Interviewer: How does a nanobody grip a surface where loop backbone and hydrophobic side chains lie among acidic groups? That is the problem at this site on a bacterial DUF1871 family protein.

The target sequence is: MSEHLDRAKALQKAIQKILIDEWDPIGVGDIPEAEDEYDSYVPEIYKMLISRKPKHELFEYLWWLETEHMGLTGDRQRTEIFAERLCNLAE

The starting nanobody is: QVQLQESGGGLVQAGGSLRLSCAASGRTVSSLSMGWYRQAPGKEREFVATIYRMGFALYADSVKGRFTISRDNAKNTVYLQMNSLKPEDTAVYYCAAVLNLDPRDRFKPSGYDYWGQGTQVTVSS

In silico complex, binder last:
């Protein structure tokens, strides 16, 4: 039980780090008060990864977050890179 | 077509407070990234605050901790609550909005497509 919790926490933390340190579409990764800004997206991404969803579904979620949710212009090639990066965490 | 109308400017003593309002029409404020800019005489228009479509707010360092941007979806209005006002806050304050914000332009006036006419804030010492 504790080991499964530790692995789940480790994966969720890895997702969190990619979102704030690398993906960071609104550019707030260097603002300490904003380090938890993307934390609300972690549960859905985690669920997709443990369910082995294909990369394109993860891409569509990130794209929706960037364009519809955040209201950004978006960069599809960049979003594909991060969808793949996140999918590789579950390997 | 988005139209923006500011209100709430005026004369206030240093240390005082004002709340600016920006009423939007044409689109809901929840579908926009919106912000406040200000322009003092002889200076360029400068970033004050922005609120992204999903609600995250950014502030210029000079106003952080004193100003708060917020929105009221029911009234289709964005607010700038300005506390602890200083004479250097004296400026015309403009409301700005855009449907899709390029994050590289979030601090630039060119990042926003829609503008109000401005409201004067004067802070006396």
């Amino acid at each position: 039980m504790s080991e499964h919790l530790d692995r789940a926490k480790a994966l969720q933390k890895a997702i969190q780090k990619i979102l704030i340190d690398e993906w960071d579409p609104i550019g707030v990764g260097d603002i300490p008060e904003a380090e938890d800004e993307y934390d609300s997206y972690v549960p859905e991404i985690y669920k997709m990864l443990i369910s082995r969803k294909p990369k394109h579904e993860l891409f569509e979620y990130l794209w929706w977050l960037e364009t519809e949710h955040m209201g950004l212009t978006g960069d599809r090639q960049r979003t594909e890179i991060f969808a793949e990066r996140l999918c590789n965490l579950a390997e | 077509q988005v139209q923006l109308q500011e209100s709430g400017g005026g004369l206030v003593q240093a240390g005082g407070s004002l709340r600016l309002s920006c009423a939007a029409s044409g689109r809901t404020v929840s579908s926009l990234s919106m912000g406040w800019y200000r322009q003092a005489p002889g200076k360029e228009r400068e970033f004050v605050a922005t609120i992204y479509r999903m609600g995250f707010a950014l502030y210029a360092d000079s106003v952080k901790g004193r100003f708060t941007i917020s929105r009221d979806n029911a009234k289709n209005t964005v607010y700038l609550q300005m506390n602890s006002l200083k004479p250097e806050d004296t400026a015309v304050y403009y409301c700005a909005a855009v449907l899709n914000l390029d994050p590289r332009d979030r601090f630039k006036p060119s990042g926003y497509d829609y503008w109000g006419q401005g409201t004067q804030v004067t802070v006396s010492s």

Designer: It has to satisfy polar groups while covering greasy ones. Every structure here, and every verdict on whether a mutation strengthens, weakens or preserves binding, is computed rather than measured. Numbering is sequential along each chain and follows no antibody scheme.

Interviewer: The first trial is D102W, in the binder's CDR3, where the aspartate only grazes target T73. What happens?

Designer: The variant ranks far lower than the start, which remains the current lead. No reliable bound arrangement emerges. Tryptophan may be too bulky, or aspartate may support the loop's shape, but the contacts don't settle it.

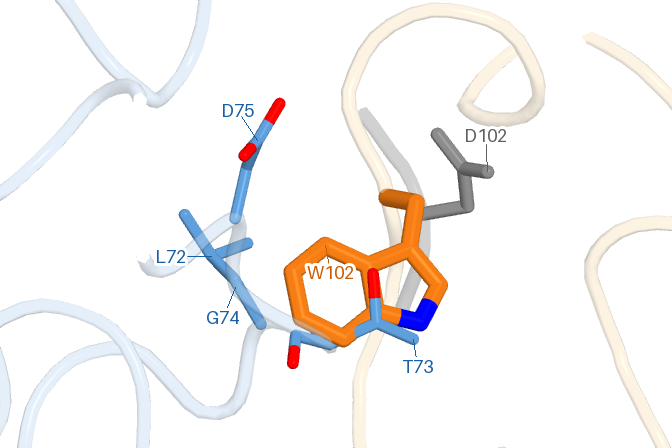
D102W is overlaid on the earlier pose near target L72, T73, G74 and D75, with the old side chain gray, the new one orange and target residues blue. Dashes in these pictures mark polar contacts in a single prediction; a bond that most other predictions lack is treated as absent in the text.

Interviewer: What about Y52F+L101N? In CDR2, Y52 rests against target I26 and L72, while L101 in CDR3 pairs its backbone with those of target G71 and T73.

Designer: The pair is strongly disfavored by the calculation, which cannot place the binder with confidence. Losing the tyrosine hydroxyl could matter, as could a polar replacement for leucine, and the two effects can't be separated.

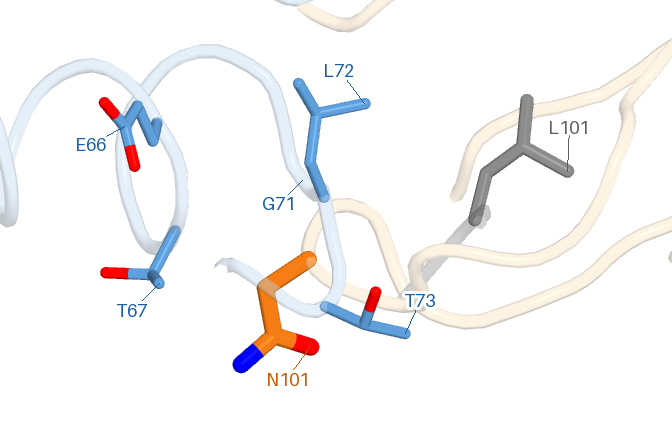
L101N is laid onto the earlier pose beside target T67, G71, L72 and T73.

Interviewer: L99T+R106K changes CDR3. L99 brushes target G71, and R106 hydrogen-bonds to the backbone of target I26 and G27 while leaning on G27.

Designer: The modelled interface improves, and both mutations enter the current lead. T99 still only brushes G71, and K106 keeps just the bond to I26. However, binder N100 gains a hydrogen bond to the target's T67 backbone and packing against G71 and L72. The loop may settle better, though neither mutation can take sole credit.

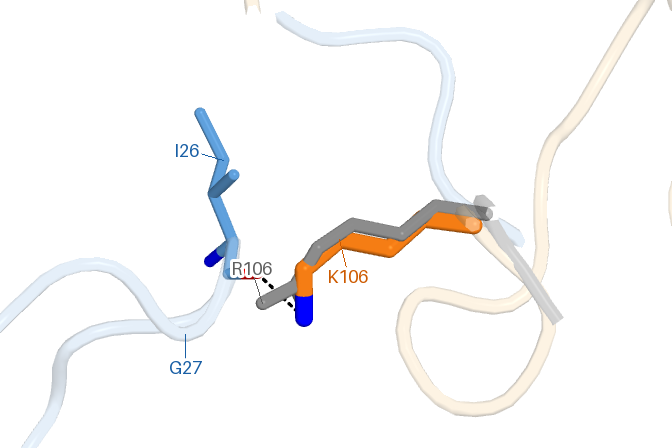
R106K is shown with target I26 and G27.

Interviewer: Y52G+P103Q replaces the ring lying against target I26 and L72, along with a CDR3 proline touching target P25, I26 and L72. How does it fare?

Designer: It is a much poorer predicted binder, with no dependable pose. Both old residues cover the same hydrophobic patch, and glycine and a polar glutamine probably cover it badly. Both changes could also loosen their loops.

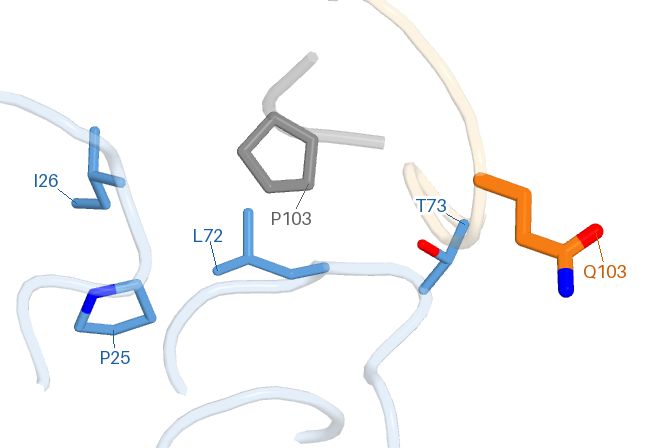
P103Q is superimposed on the earlier pose near target P25, I26, L72 and T73.

Interviewer: And N100R+P103I? N100 hydrogen-bonds to the backbone of target T67 and L72 and sits against G71, L72 and T73. P103 lies on that hydrophobic patch.

Designer: This variant underperforms badly in silico. Its placement is uncertain, so there are no new contacts to interpret. Enlarging two nearby residues while removing proline's constraint may disturb CDR3, but I can't blame either alone.

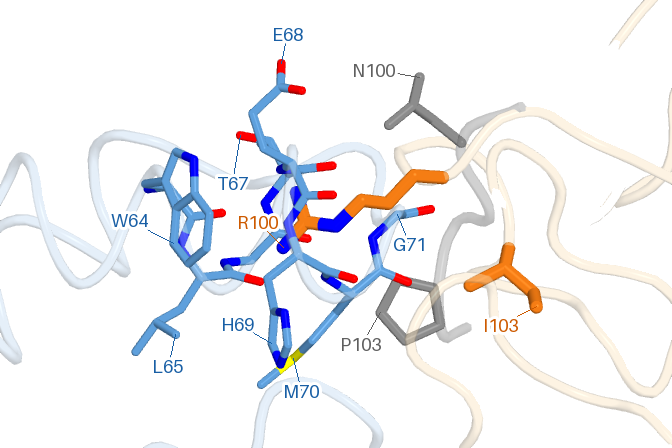
N100R+P103I is laid onto the earlier pose alongside target residues W64 through G71.

Interviewer: N100D alone keeps the shape of the asparagine that bonds to target T67 and L72, but adds a charge.

Designer: It ranks far lower, and no convincing complex results. Aspartate lacks the amide's hydrogen-bond donor and brings negative charge near target E68, either of which could be costly.

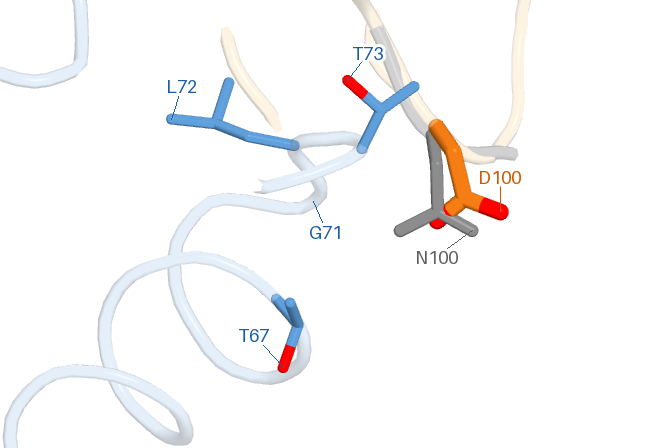
N100D appears with target T67, G71, L72 and T73.

Interviewer: What if that amide, beside target G71, L72 and T73, gives way to a hydrophobic group in N100V?

Designer: The calculation heavily disfavors it and finds no trustworthy pose. Valine's side chain cannot hydrogen-bond, and being short and branched near the backbone, it may lack the reach to compensate through packing.

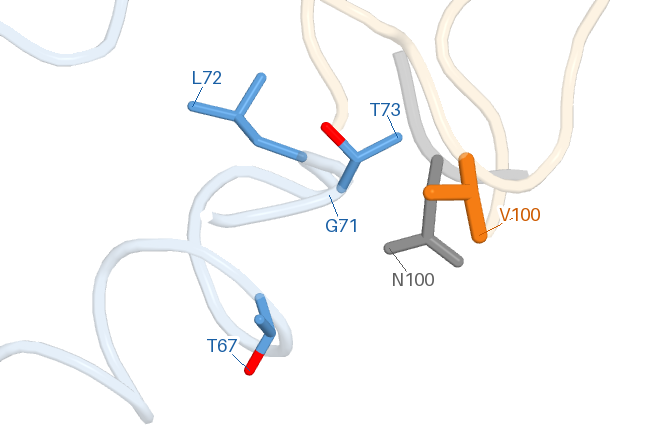
N100V is drawn beside target T67, G71, L72 and T73.

Interviewer: Next is F56Y+N100E. F56, in CDR2, contacts target V28, A34 and E37, and N100 has its bonds to target T67 and L72.

Designer: Predicted binding is far poorer, with the binder's position unresolved. Glutamate may be repelled by target E68, as suspected for aspartate, although the added hydroxyl at binder position 56 could also contribute.

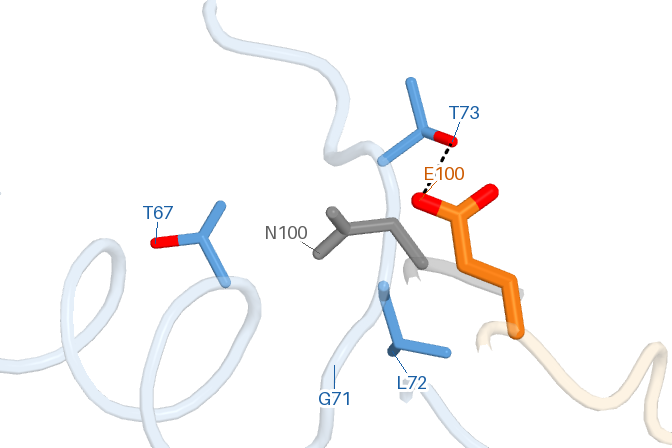
N100E is shown near target T67, G71, L72 and T73.

Interviewer: N100M+L101M replaces the same asparagine and its neighbor, whose backbone bonds to target G71 and T73. What follows?

Designer: It ranks about level, so the current lead stays. M100 lies against target T67 and G71, and M101 preserves the backbone pairing, while binder R53 loses its bond to the T67 backbone. Packing by a flexible chain may offset the lost hydrogen bonds, and the pairing evidently doesn't require leucine.

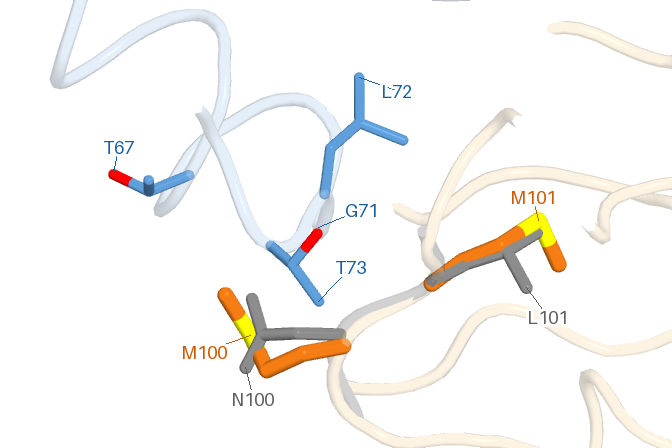
N100M+L101M is pictured with target T67, G71, L72 and T73.

Interviewer: How about N100K, trading the amide that bonds to target T67 and L72 for an amine?

Designer: That is a better predicted binder, and it becomes the current lead. K100 runs along target T67, G71, L72 and T73 and forms a salt bridge with E68. Its long chain and positive tip seem to outweigh losing both asparagine's hydrogen bonds and binder R53's bond to T67.

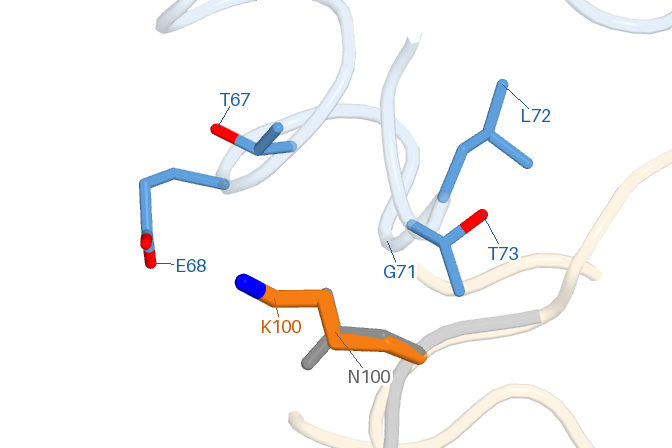
N100K is seen among target T67, E68, G71, L72 and T73.

Interviewer: P103R puts arginine where proline meets target P25, I26 and L72. What is the result?

Designer: The ranking is essentially unchanged, and the mutation isn't kept. R103 hydrogen-bonds to the backbone of target D24 and P25 and still touches P25 and I26. Binder F56 gains contact with I26, and binder D102 bonds to T73. Those gains may be cancelled by lost packing on L72 and the nearby positive charge of target R78.

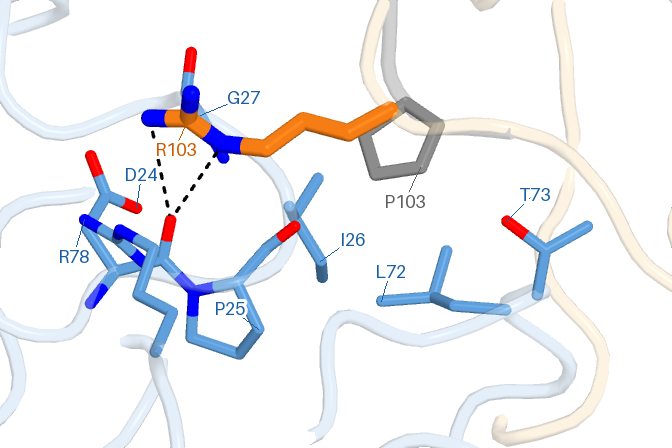
P103R is shown with target D24, P25, I26, L72 and R78.

Interviewer: K100R+K106Y exchanges the lysine bridging to target E68 and the one bonding to the backbone of target I26.

Designer: The modelled interface deteriorates. R100 retains the packing and salt bridge and adds a bond to the target's T67 backbone, and binder F56 reaches I26, but Y106 makes no lasting contact. That suggests the cost lies at position 106, though this trial doesn't isolate it.

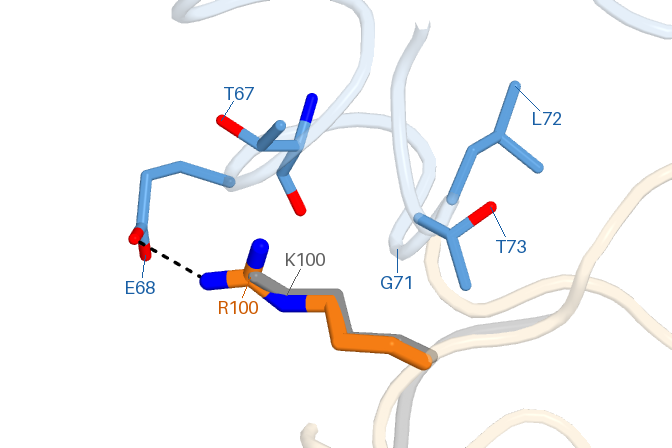
K100R appears beside target T67, E68, G71, L72 and T73.

Interviewer: What does P109E do? This CDR3 proline has no stable contact with the target.

Designer: It ranks lower. The glutamate makes no stable contact either, so the contacts don't explain this. Proline may help hold the loop's shape, or extra negative charge may suit an acidic target poorly.

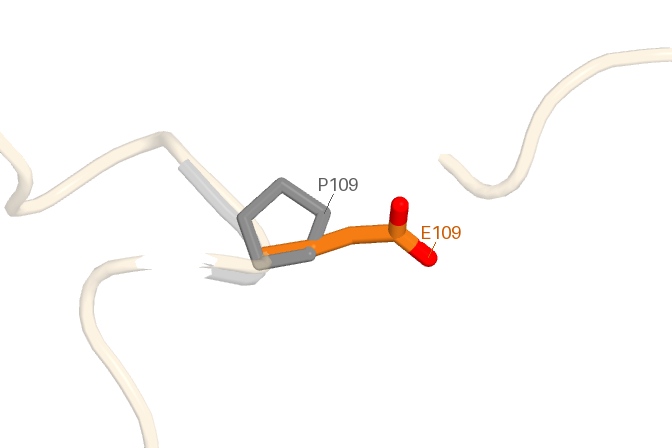
P109E is shown with no target residue close enough to draw.

Interviewer: S33V is in CDR1, where serine lightly touches target M70 and G71.

Designer: It is favored by the calculation and joins the current lead. V33 sits against target G71. Binder R53 gains packing and a backbone-to-backbone hydrogen bond with target M70, and binder F56 picks up contact with target I26 as P103 loses it. Valine plausibly fills a small gap and helps seat CDR2.

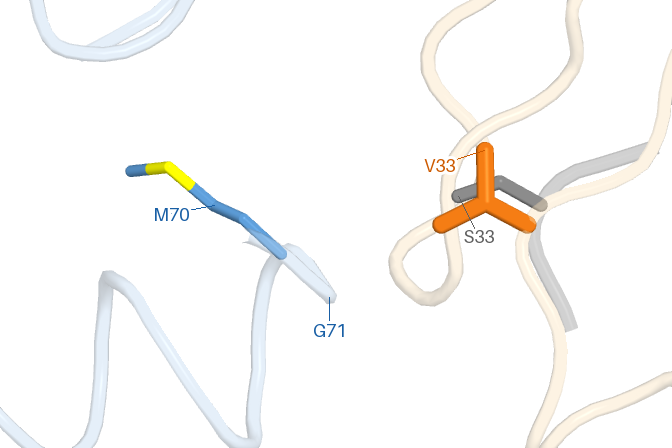
S33V is drawn with target M70 and G71.

Interviewer: Y52A leaves a methyl group where tyrosine meets target I26 and L72. How does that compare?

Designer: It falls far below the current lead, without a credible bound pose. Alanine is probably too small to span those two hydrophobic side chains.

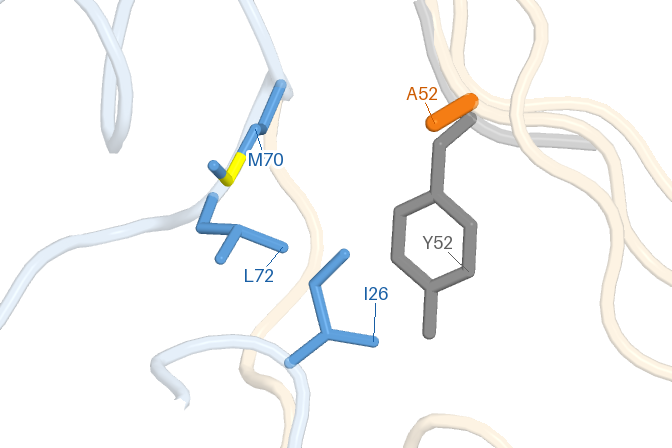
Y52A is pictured near target I26, M70 and L72.

Interviewer: And Y52V, offering target I26 and L72 a branched hydrophobic group in place of the ring?

Designer: The modelled interface deteriorates sharply. V52 only skims target I26 and M70, and binder F56 loses its contact with I26. Hydrophobicity alone seems insufficient without tyrosine's reach and shape.

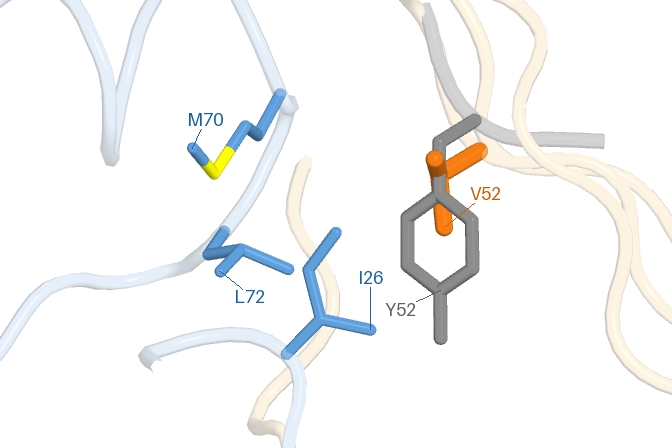
Y52V is shown beside target I26, M70 and L72.

Interviewer: Consider M54L+K100Q. In CDR2, M54 pairs backbones with target H69 and touches H69 and M70. K100 has its salt bridge to target E68.

Designer: This is a much poorer predicted binder. L54 keeps methionine's contacts, whereas Q100 still touches target G71, L72 and T73 but loses T67 and the salt bridge. Binder R53 also loses its backbone bond to M70, although binder K106 gains packing on I26 and G27. The missing charge is a likely cause, but M54L may share the blame.

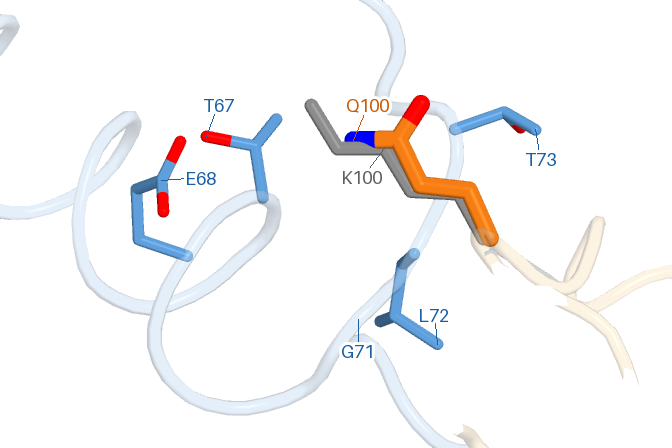
K100Q is seen with target T67, E68, G71, L72 and T73.

Interviewer: R53L removes a CDR2 arginine that forms a salt bridge with target E68 and bonds to its backbone. It also pairs backbones with target M70 and rests on M70 and G71.

Designer: The variant holds about even in silico, and the current lead keeps arginine. L53 preserves the packing and the M70 backbone bond, while binder K100 gains a bond to the target's T67 backbone. Arginine's links to E68 look dispensable, perhaps because K100 already engages that glutamate.

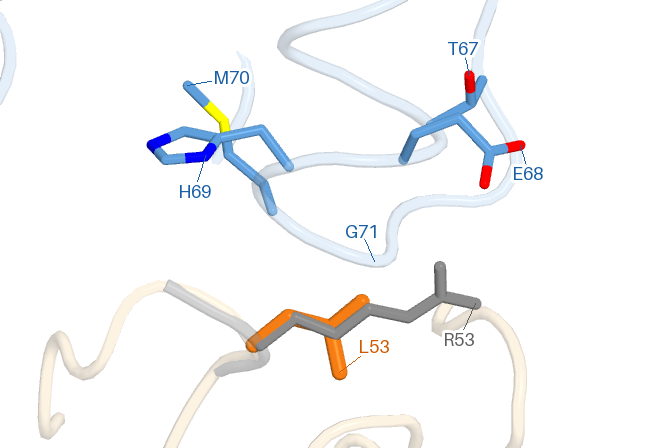
R53L appears alongside target T67, E68, H69, M70 and G71.

Interviewer: What about L58I+K106I? L58, in CDR2, grazes target V28 and I31, and K106 bonds to the backbone of target I26.

Designer: The pair underperforms in silico and is set aside. Neither isoleucine holds a steady contact with the target. Isoleucine's side chain cannot replace lysine's hydrogen bond, which may explain the decline, though position 58 could contribute.

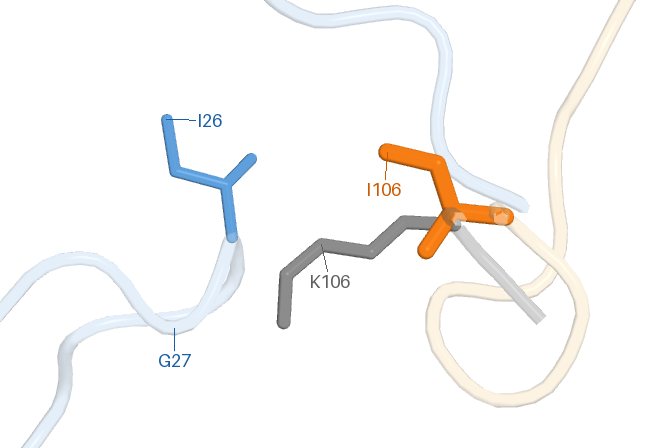
K106I is drawn near target I26 and G27.

Interviewer: Which design ranks highest overall?

Designer: The one carrying S33V+L99T+N100K+R106K. It ranks far above the start, and its interface is predicted with confidence.

Its sequence is: QVQLQESGGGLVQAGGSLRLSCAASGRTVSSLVMGWYRQAPGKEREFVATIYRMGFALYADSVKGRFTISRDNAKNTVYLQMNSLKPEDTAVYYCAAVTKLDPRDKFKPSGYDYWGQGTQVTVSS

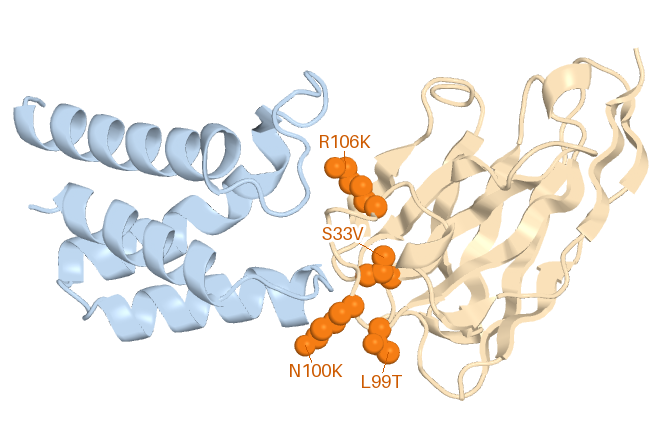
The whole final complex is shown with the target pale blue, the binder pale orange and the side chains that differ from the start as orange spheres.

Interviewer: So what does this target want from a binder?

Designer: The predictions favor backbone pairing with the target's stretch from H69 to T73, supplied by binder positions 53, 54 and 101. Around that, they favor tyrosine at 52 over target I26 and L72, a small hydrophobic valine at 33 against G71, and a long, positive lysine at 100 reaching E68. Binder F56 and P103 extend the hydrophobic cover, and lysine at 106 donates a hydrogen bond to the target's I26 backbone. Leucine at 53 and arginine at 103 are each tolerated without gain.

They disfavor shrinking Y52, aspartate or valine at 100, tryptophan at 102 and glutamate at 109. More tentatively, since the evidence comes from paired mutations, they also argue against glutamate or glutamine at 100, and against side chains at 106 that give up the bond to the target's backbone.